Mutating a minibinder against a Weeksellaceae lysozyme

The target is a lysozyme from Weeksellaceae, possibly a single domain of the full protein.

Target sequence: MDKNLCKKAVDFVCDLEGFKEYAYKDSGGVWTVGYGQTYFSGGKKVMQYDKIGKTESILFVQKKVEKIYYNIVKRINRTLPENQYVALISFVYNVGETAFNRSTLLKFINMNREKIEIISEFKNWVYVKGVFVQGLLNRRLKESSLYFQEKIGELF

Starting minibinder, 65 residues: RDGYYVSPGETPESARSFLKHFYGIDADNASPEALRAAIERARRDPQLSPESYARILRFLEAKLQ

Computed backbone of the complex, before any changes:
Amino acid sequence: MDKNLCKKAVDFVCDLEGFKEYAYKDSGGVWTVGYGQTYFSGGKKVMQYDKIGKTESILFVQKKVEKIYYNIVKRINRTLPENQYVALISFVYNVGETAFNRSTLLKFINMNREKIEIISEFKNWVYVKGVFVQGLLNRRLKESSLYFQEKIGELF
Amino acid sequence: RDGYYVSPGETPESARSFLKHFYGIDADNASPEALRAAIERARRDPQLSPESYARILRFLEAKLQ
């Protein structure tokens, strides 16, 4: 993975996730810590009362960003600009590879579908356990805005 | 986080939540008229892909039975 791309992706993900030193429950009731991680590098799940320092959490993000990048590259059948890889890395960091692999978003990217259709597919990924989460919509709009290099609002 | 995040209509819960939040419809208590109106609204909704529309349609049709 290119070092400049990796830095941009890590910075974007960390900015969107924000840092939490102590474990907290996310909107779906899952113990989360650091920059949005639900497990530690050894595979241990985050539990109540767990904590992480910024340096260790950034290292986790970097390793996960690199893994996500290689999985995206395997599934994208065309070359994307850097900003689009960063947006997709952030998306996959949040929703996971299984969700991305089945998504209409991935299908439409590979088909080179129109901007409106791709934005609509980003905006569809806003449910946790089937319940709408406003914070996810806000994140999808930021990811879409990076993908297209323009401000994308709720009414685009 | 596999299976934790879903798109509209991938589960009955996400279909209900979409209808409640974006259409203002309580699908479990809506009249057949309201459910049919929701189908027509979803057909024209630019925020729904064809796949998402098909899933929402399947959910609404099951409620109409």

The site centres on the target loop from W125 to F132, which offers aromatic side chains and backbone groups available for hydrogen bonding. Around it lie the target's D26 to V30 segment, helical residues including N94, V95, S120, E121, N124 and L136, and the tail ending at F156.

Structures and binding outcomes alike come from computation, and none has been checked by experiment. Each round mutates the binder's parent sequence, meaning the best design so far.

1. With S7H, S14D and F22M, predicted affinity decreases. In the parent, loop residue S7 rests against target W125, while on the first helix S14 meets target Y127 and G130 and F22 meets target F132. The variant cannot be placed reliably. Added bulk or charge at the serines, or loss of the aromatic ring, could each be responsible.

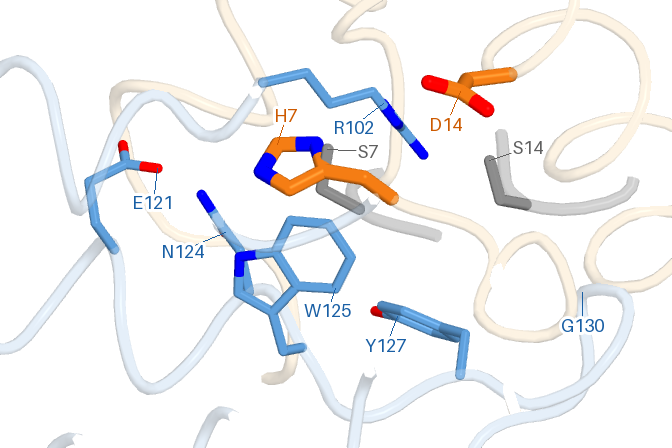
S7H and S14D, with old side chains in gray, new ones in orange, and target residues including W125, Y127 and G130 in blue. In every panel, a dashed line is a polar contact in that particular model; the text goes by what most predictions agree on, which may be fewer bonds.

2. The modelled interface deteriorates with Y4L, S17I and S49Y. Binder Y4 lies against target G28, V30, V128 and K129 and hydrogen bonds to D26. Binder S17 bonds to the backbone of target F132, and binder S49 to target E121. Every replacement removes a hydroxyl, a plausible cost, although the variant has no dependable pose in which to check it.

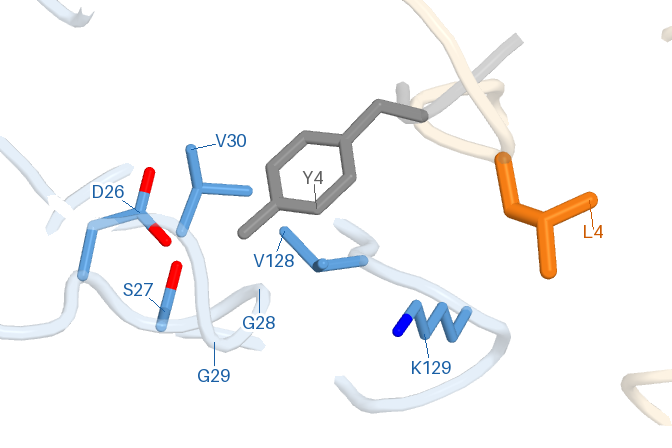
Y4L beside target D26, G28, V30, V128 and K129.

3. Y5D, E10M and E13D leave predicted affinity about level, and the parent sequence stays. Binder Y5 had touched target N94, V95, V128 and L136; aspartate instead sits by G28, near the like charge of target D26. M10 gives up the salt bridge to target R102, while D13 still meets target G130. The binder shifts, losing hydrogen bonds to target T98 and D26. In possible compensation, its V6 reaches target V95 and L136, and its S7 pairs backbones with target Y127.

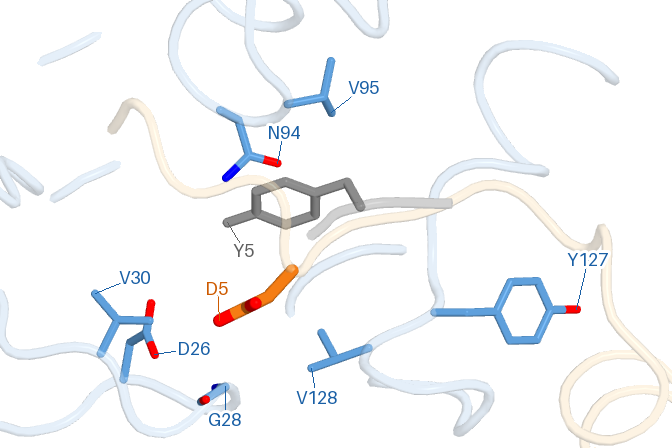
Y5D with target D26, G28, N94, V95 and V128.

4. E10Q alone is predicted to bind more weakly. Glutamine keeps the shape of this loop glutamate but lacks the charge that pairs with target R102, and no clear binding mode emerges. The salt bridge may help hold the starting arrangement, though round 3 shows that a shifted binder with other mutations can do without it.

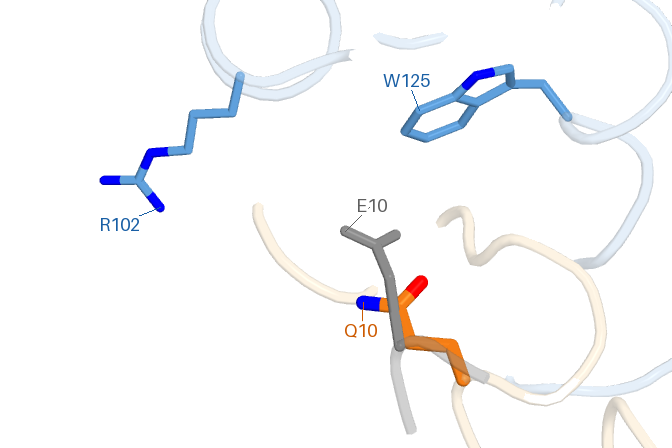
E10Q near target R102 and W125.

5. Predicted affinity decreases with F22I. The parent's phenylalanine extends from the first helix to target F132, and the variant's placement is uncertain. Isoleucine is still hydrophobic but is shorter, branched near the backbone and not aromatic, which suggests that this contact depends on reach or ring shape.

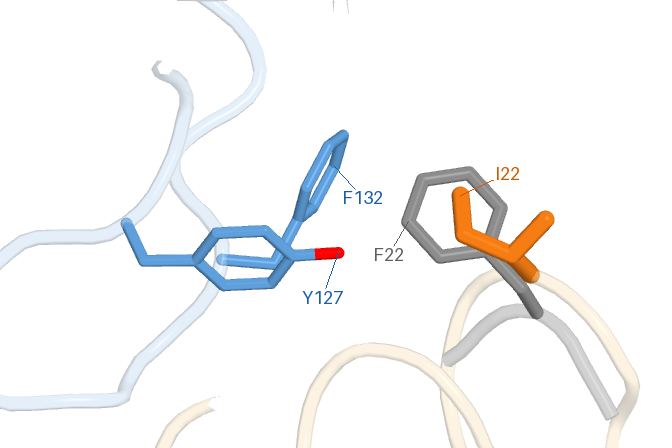
F22I with target Y127 and F132.

6. Y5F, E10A, S17I and S52Q together make the modelled interface deteriorate. In the parent, Y5 hydrogen bonds to target N94, E10 pairs with target R102, S17 bonds to the target F132 backbone, and S52 only grazes target N124. Losing polar groups at binder positions 5, 10 and 17 may be the cost, but the variant has no trustworthy pose and no mutation is isolated.

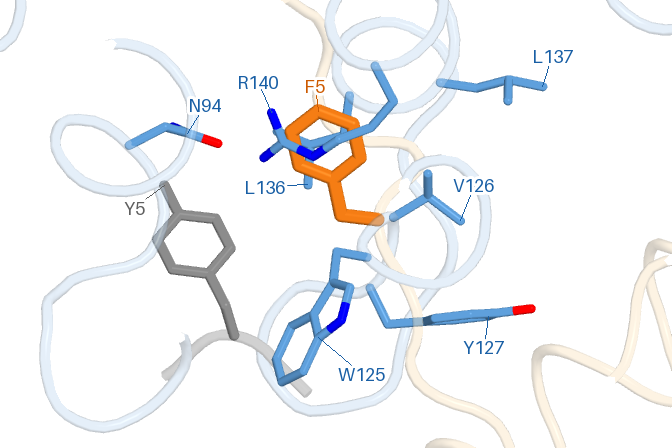
Y5F overlaid on the parent's pose, among target N94, W125, L136 and L137.

7. The variant carrying V6Y, H21R, F22R and D28G is predicted to bind more weakly. Binder V6 pairs backbones with target Y127, binder H21 and F22 lean on target F132, and binder D28 has no lasting contact. Adjacent arginines would replace the rings beside F132 with flexible, charged chains, perhaps explaining why no settled pose is found.

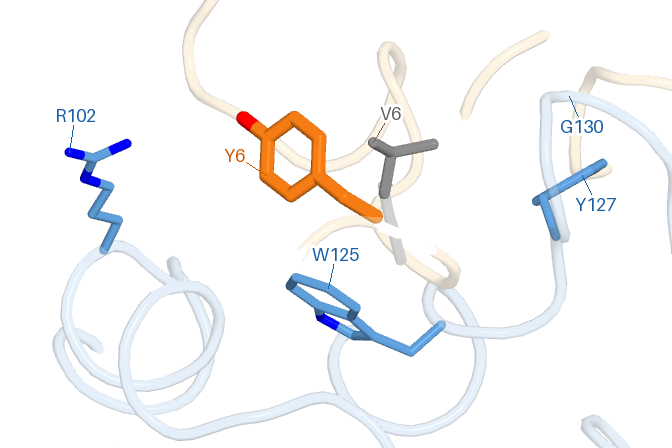
V6Y near target R102, W125, Y127 and G130.

8. For V6A, S7R, E13D and F22Y, predicted affinity decreases. The original residues meet target Y127, W125, G130 and F132, respectively, and the new contacts cannot be assigned. E13D is tolerated within the round 3 combination, so suspicion falls more on the others, such as the long arginine replacing a small serine beside target W125.

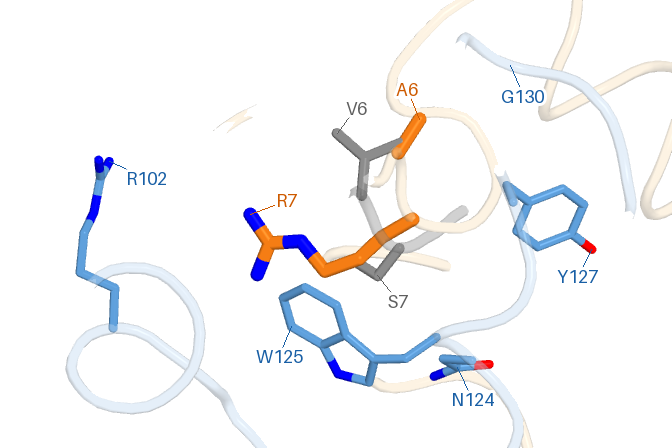
V6A and S7R with target N124, W125 and Y127.

9. The modelled interface deteriorates with the single mutation E13L. The parent's glutamate, on the first helix, lies against target G130 without a salt bridge, and the leucine variant finds no reliable orientation. A polar side chain may suit this spot better, but the contacts do not explain the loss.

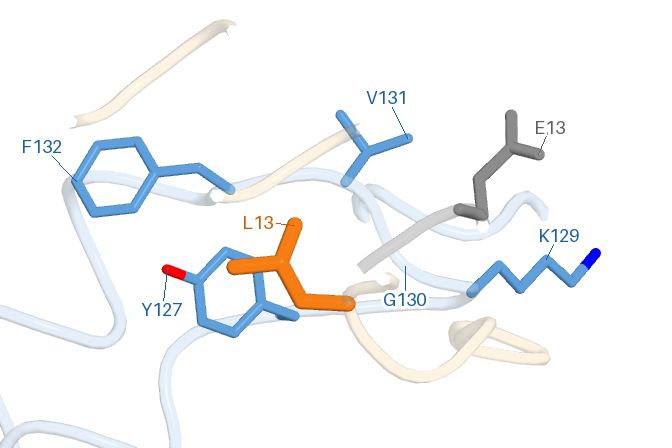
E13L overlaid on the parent's pose, near target K129, G130 and V131.

10. With D2E, V6E, E13V and F22W, the design is predicted to bind more weakly. The mutations lengthen the residue that hydrogen bonds to target T98, add charge at the backbone pairing with target Y127, remove the acid beside target G130 and enlarge the ring against target F132. The resulting geometry is uncertain, and any of them could contribute.

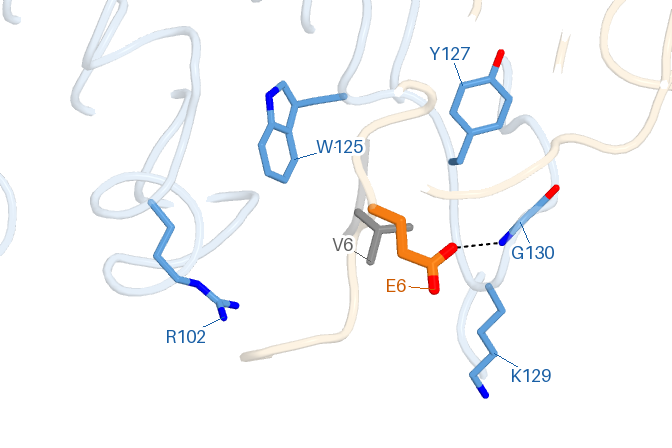
V6E among target R102, W125, Y127 and K129.

11. V6Y, T11S and H21N decrease predicted affinity. In the parent, V6 bonds through its backbone to target Y127, T11 brushes target G130 and H21 rests on target F132. No convincing pose results. As in round 7, a bulky residue at binder position 6 arrives together with loss of the ring at 21, so their effects cannot be separated.

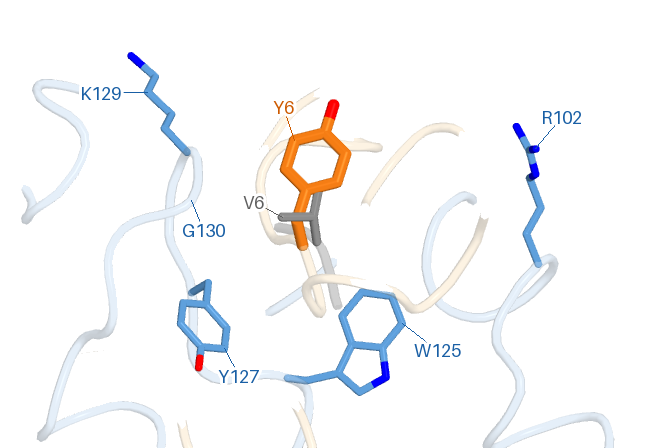
V6Y with target W125, Y127, K129 and G130.

12. Under S14L, S17A and E51Q, the modelled interface deteriorates. Both binder serines sit against target Y127, while E51, on the third helix, hydrogen bonds to target T104 and forms a salt bridge with K107. The variant's position is unresolved. Crowding by leucine, loss of the S17 hydroxyl and loss of the charge pair are all candidate causes.

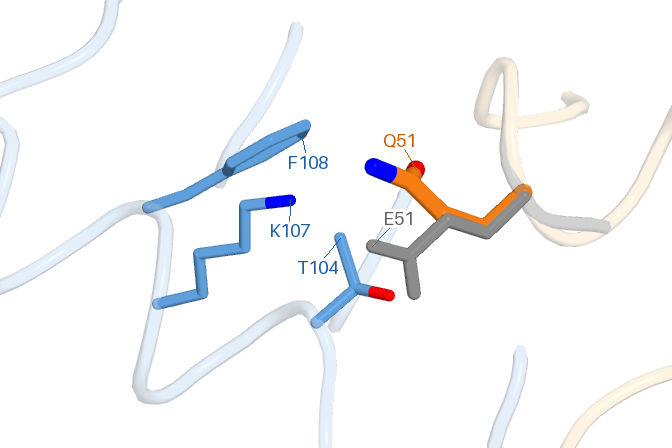
E51Q overlaid on the parent's pose, beside target T104, K107 and F108.

13. Predicted affinity decreases with V6M, E13S, S17L and P46Y. Binder V6, E13 and S17 line the target loop between Y127 and F132, and the backbone of binder P46 bonds to target S120. Larger side chains may fit poorly here, and removing proline may loosen its loop, but the variant cannot be positioned well enough to tell.

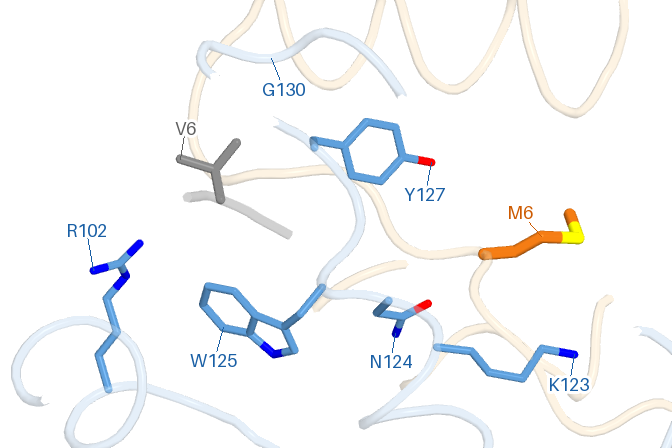
V6M overlaid on the parent's pose, near target N124, W125 and Y127.

14. R1Y leaves the modelled interface about as good as before and is not carried forward. The binder's terminal arginine only skims target T38 and V95, and tyrosine makes no persistent contact, so the position appears peripheral. Elsewhere, binder S52 gains a hydrogen bond to target N124 as binder D2 loses its bond to target T98.

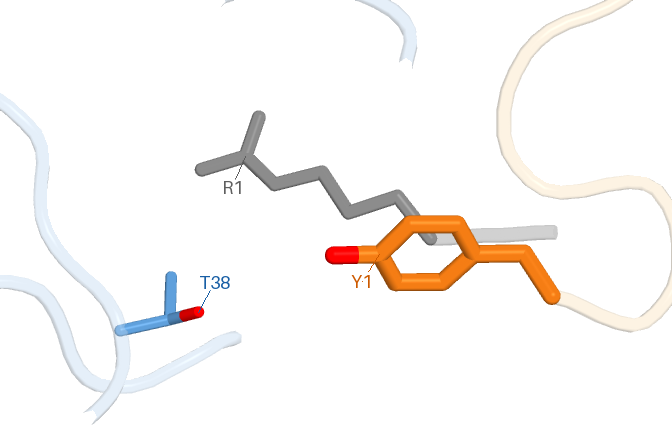
R1Y near target T38, with the parent overlaid on the variant's pose.

15. With S7T, predicted affinity increases greatly, and the variant becomes the parent sequence. Where serine had rested against target W125, threonine pairs backbones with target Y127 and also hydrogen bonds to that backbone through its side chain. The binder shifts, bringing its V6 against target V95 and L136 and its P8 against W125, while D2 leaves target T98 and Y4 loses its bond to target D26. Threonine keeps the hydroxyl and adds a branch that favors an extended chain, which may steady the pairing. Round 3 shows a similar shift without a net gain, so the movement alone may not be enough.

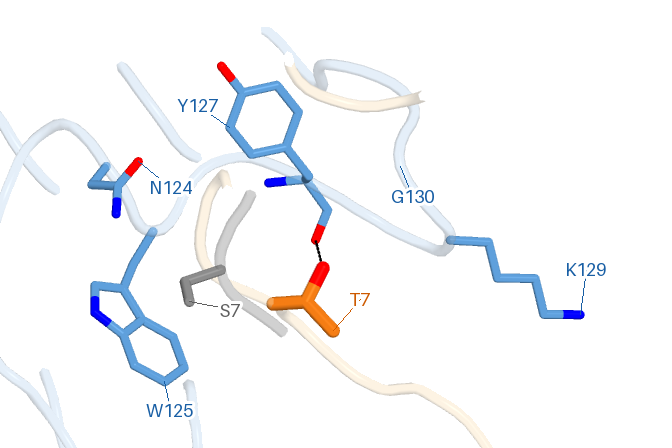
S7T beside target N124, W125 and Y127.

16. Y5Q, P8Q, E13Y and Q47L make the modelled interface deteriorate sharply. In the new parent, Y5 has only glancing contact with target Y127 to K129, P8 lies on target W125, and E13 meets target G130. Binder Q47 hydrogen bonds to target K123 and touches F156. Leucine cannot make that side-chain bond, and losing the acid at 13 echoes round 9, but without a credible pose the cause stays open.

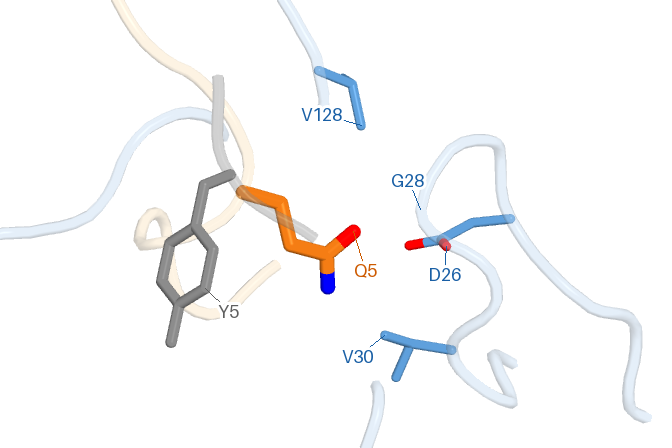
Y5Q with target D26, G28, V30 and V128.

17. The combination H21Y, D45N, Q47S and S52Q is predicted to bind more tightly, and all four enter the parent sequence. Binder Y21 stays against target F132 but loses histidine's hydrogen bond to Q134. Binder N45 keeps its contact with target F156 and adds a bond to that residue's backbone. Binder S47 also stays by F156, trading the bond to target K123 for one from its own backbone to target S120. On the third helix, where serine hardly reached the target, Q52 hydrogen bonds to S120 and E121 and lies against N124. Binder S17 also gains contact with target V131. Glutamine's longer reach plausibly suits this polar target helix, although it is not tested alone and also appears in the unfavorable round 6 combination.

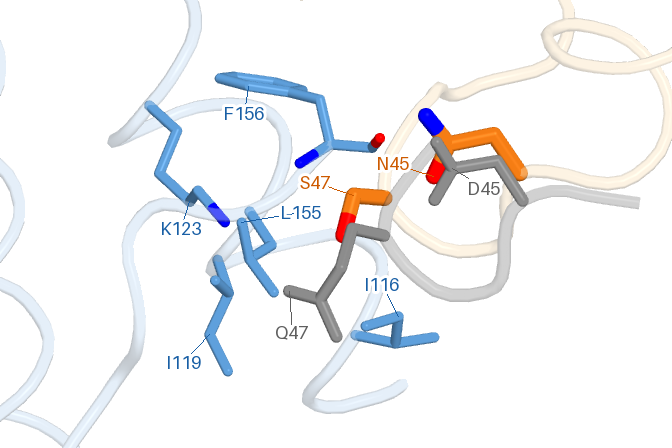
Q47S and D45N among target I116, K123, L155 and F156.

18. Predicted affinity decreases steeply with Y21F, F22L, P46Y and E51R. Binder F21 still meets target F132, and Y46, like the proline, only grazes target I116. Binder F22 had bridged target F132, L137 and F156, whereas leucine retains just F156. Binder R51 gains contact with target T104 and a salt bridge to E121, but hydrogen bonds are lost from binder Q52 to that same E121, from S49 to target S120 and from S14 to target G130. Poorer filling of the hydrophobic patch would agree with round 5, and arginine may also compete with Q52.

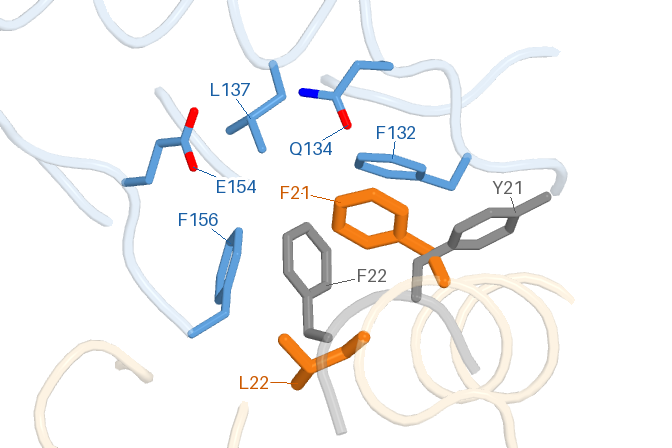
F22L and Y21F with target F132, Q134, L137 and F156.

19. With V6S, P8N and A42S, the modelled interface improves, and the mutations are kept. Binder V6 had lain against target V95, W125 and L136; serine instead pairs backbones with target V126 and Y127. Binder P8 had touched target N124 and W125; asparagine keeps N124 and both contacts and hydrogen bonds to Y127. Position 42, on the second helix, has no stable contact before or after. The binder shifts, so its T7 loses the pairing with target Y127 and its G9 lets go of target N124, while its Y4 bonds again to target D26 and G28 and meets V30. The loop mutations may allow a better alignment along the target, though neither is isolated.

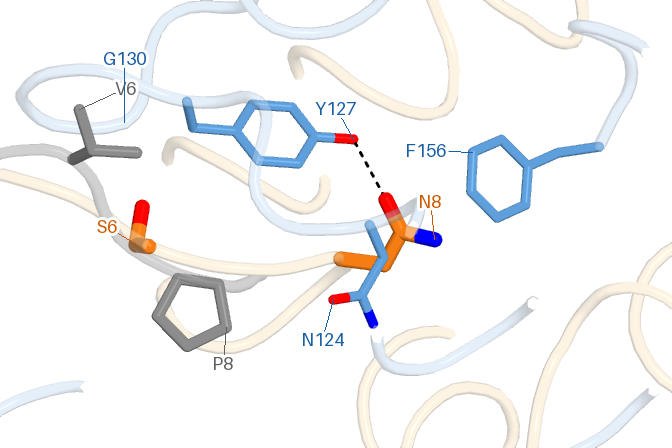
V6S and P8N near target N124, Y127 and G130, with the parent overlaid on the variant's pose.

The best design is the round 19 variant, carrying V6S, S7T, P8N, H21Y, A42S, D45N, Q47S and S52Q. It is predicted to bind far more tightly than the starting design, and its interface is modelled with confidence.

Final sequence: RDGYYSTNGETPESARSFLKYFYGIDADNASPEALRAAIERSRRNPSLSPEQYARILRFLEAKLQ

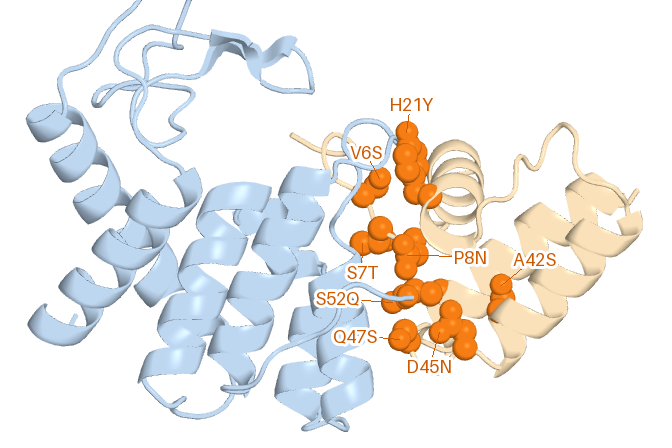
The whole final complex, with the target in pale blue, the binder in pale orange and side chains that differ from the start as orange spheres.

The predictions favor a binder loop that pairs its backbone with the target's V126 to K129 stretch. In the final model, binder Y4 reaches target D26, G28 and V30, while binder Y5 bonds to target N94 and lies among V95, W125, V128 and L136, roles suited to a ring bearing a hydroxyl. Compact polar residues follow at binder positions 6 to 8. Threonine at 7 is the only gain traced to a single mutation, although it ends up against target N124 and W125, with binder S6 taking over the backbone pairing.

On the binder's first helix, the favored pattern is an acid at 13, serines at 14 and 17 close to target Y127, and aromatic rings at 21 and 22, with F22 spanning target F132, L137 and F156. Further along, neutral polar residues at binder positions 47, 49 and 52 hydrogen bond to the target helix carrying S120, E121 and N124.

The predictions disfavor aliphatic replacements for binder F22, leucine at 13 and, in the starting arrangement, glutamine at 10. Bulky residues at 6, 7, 14 and 17 and arginine at 51 also look worth avoiding, though that evidence comes only from combined mutations.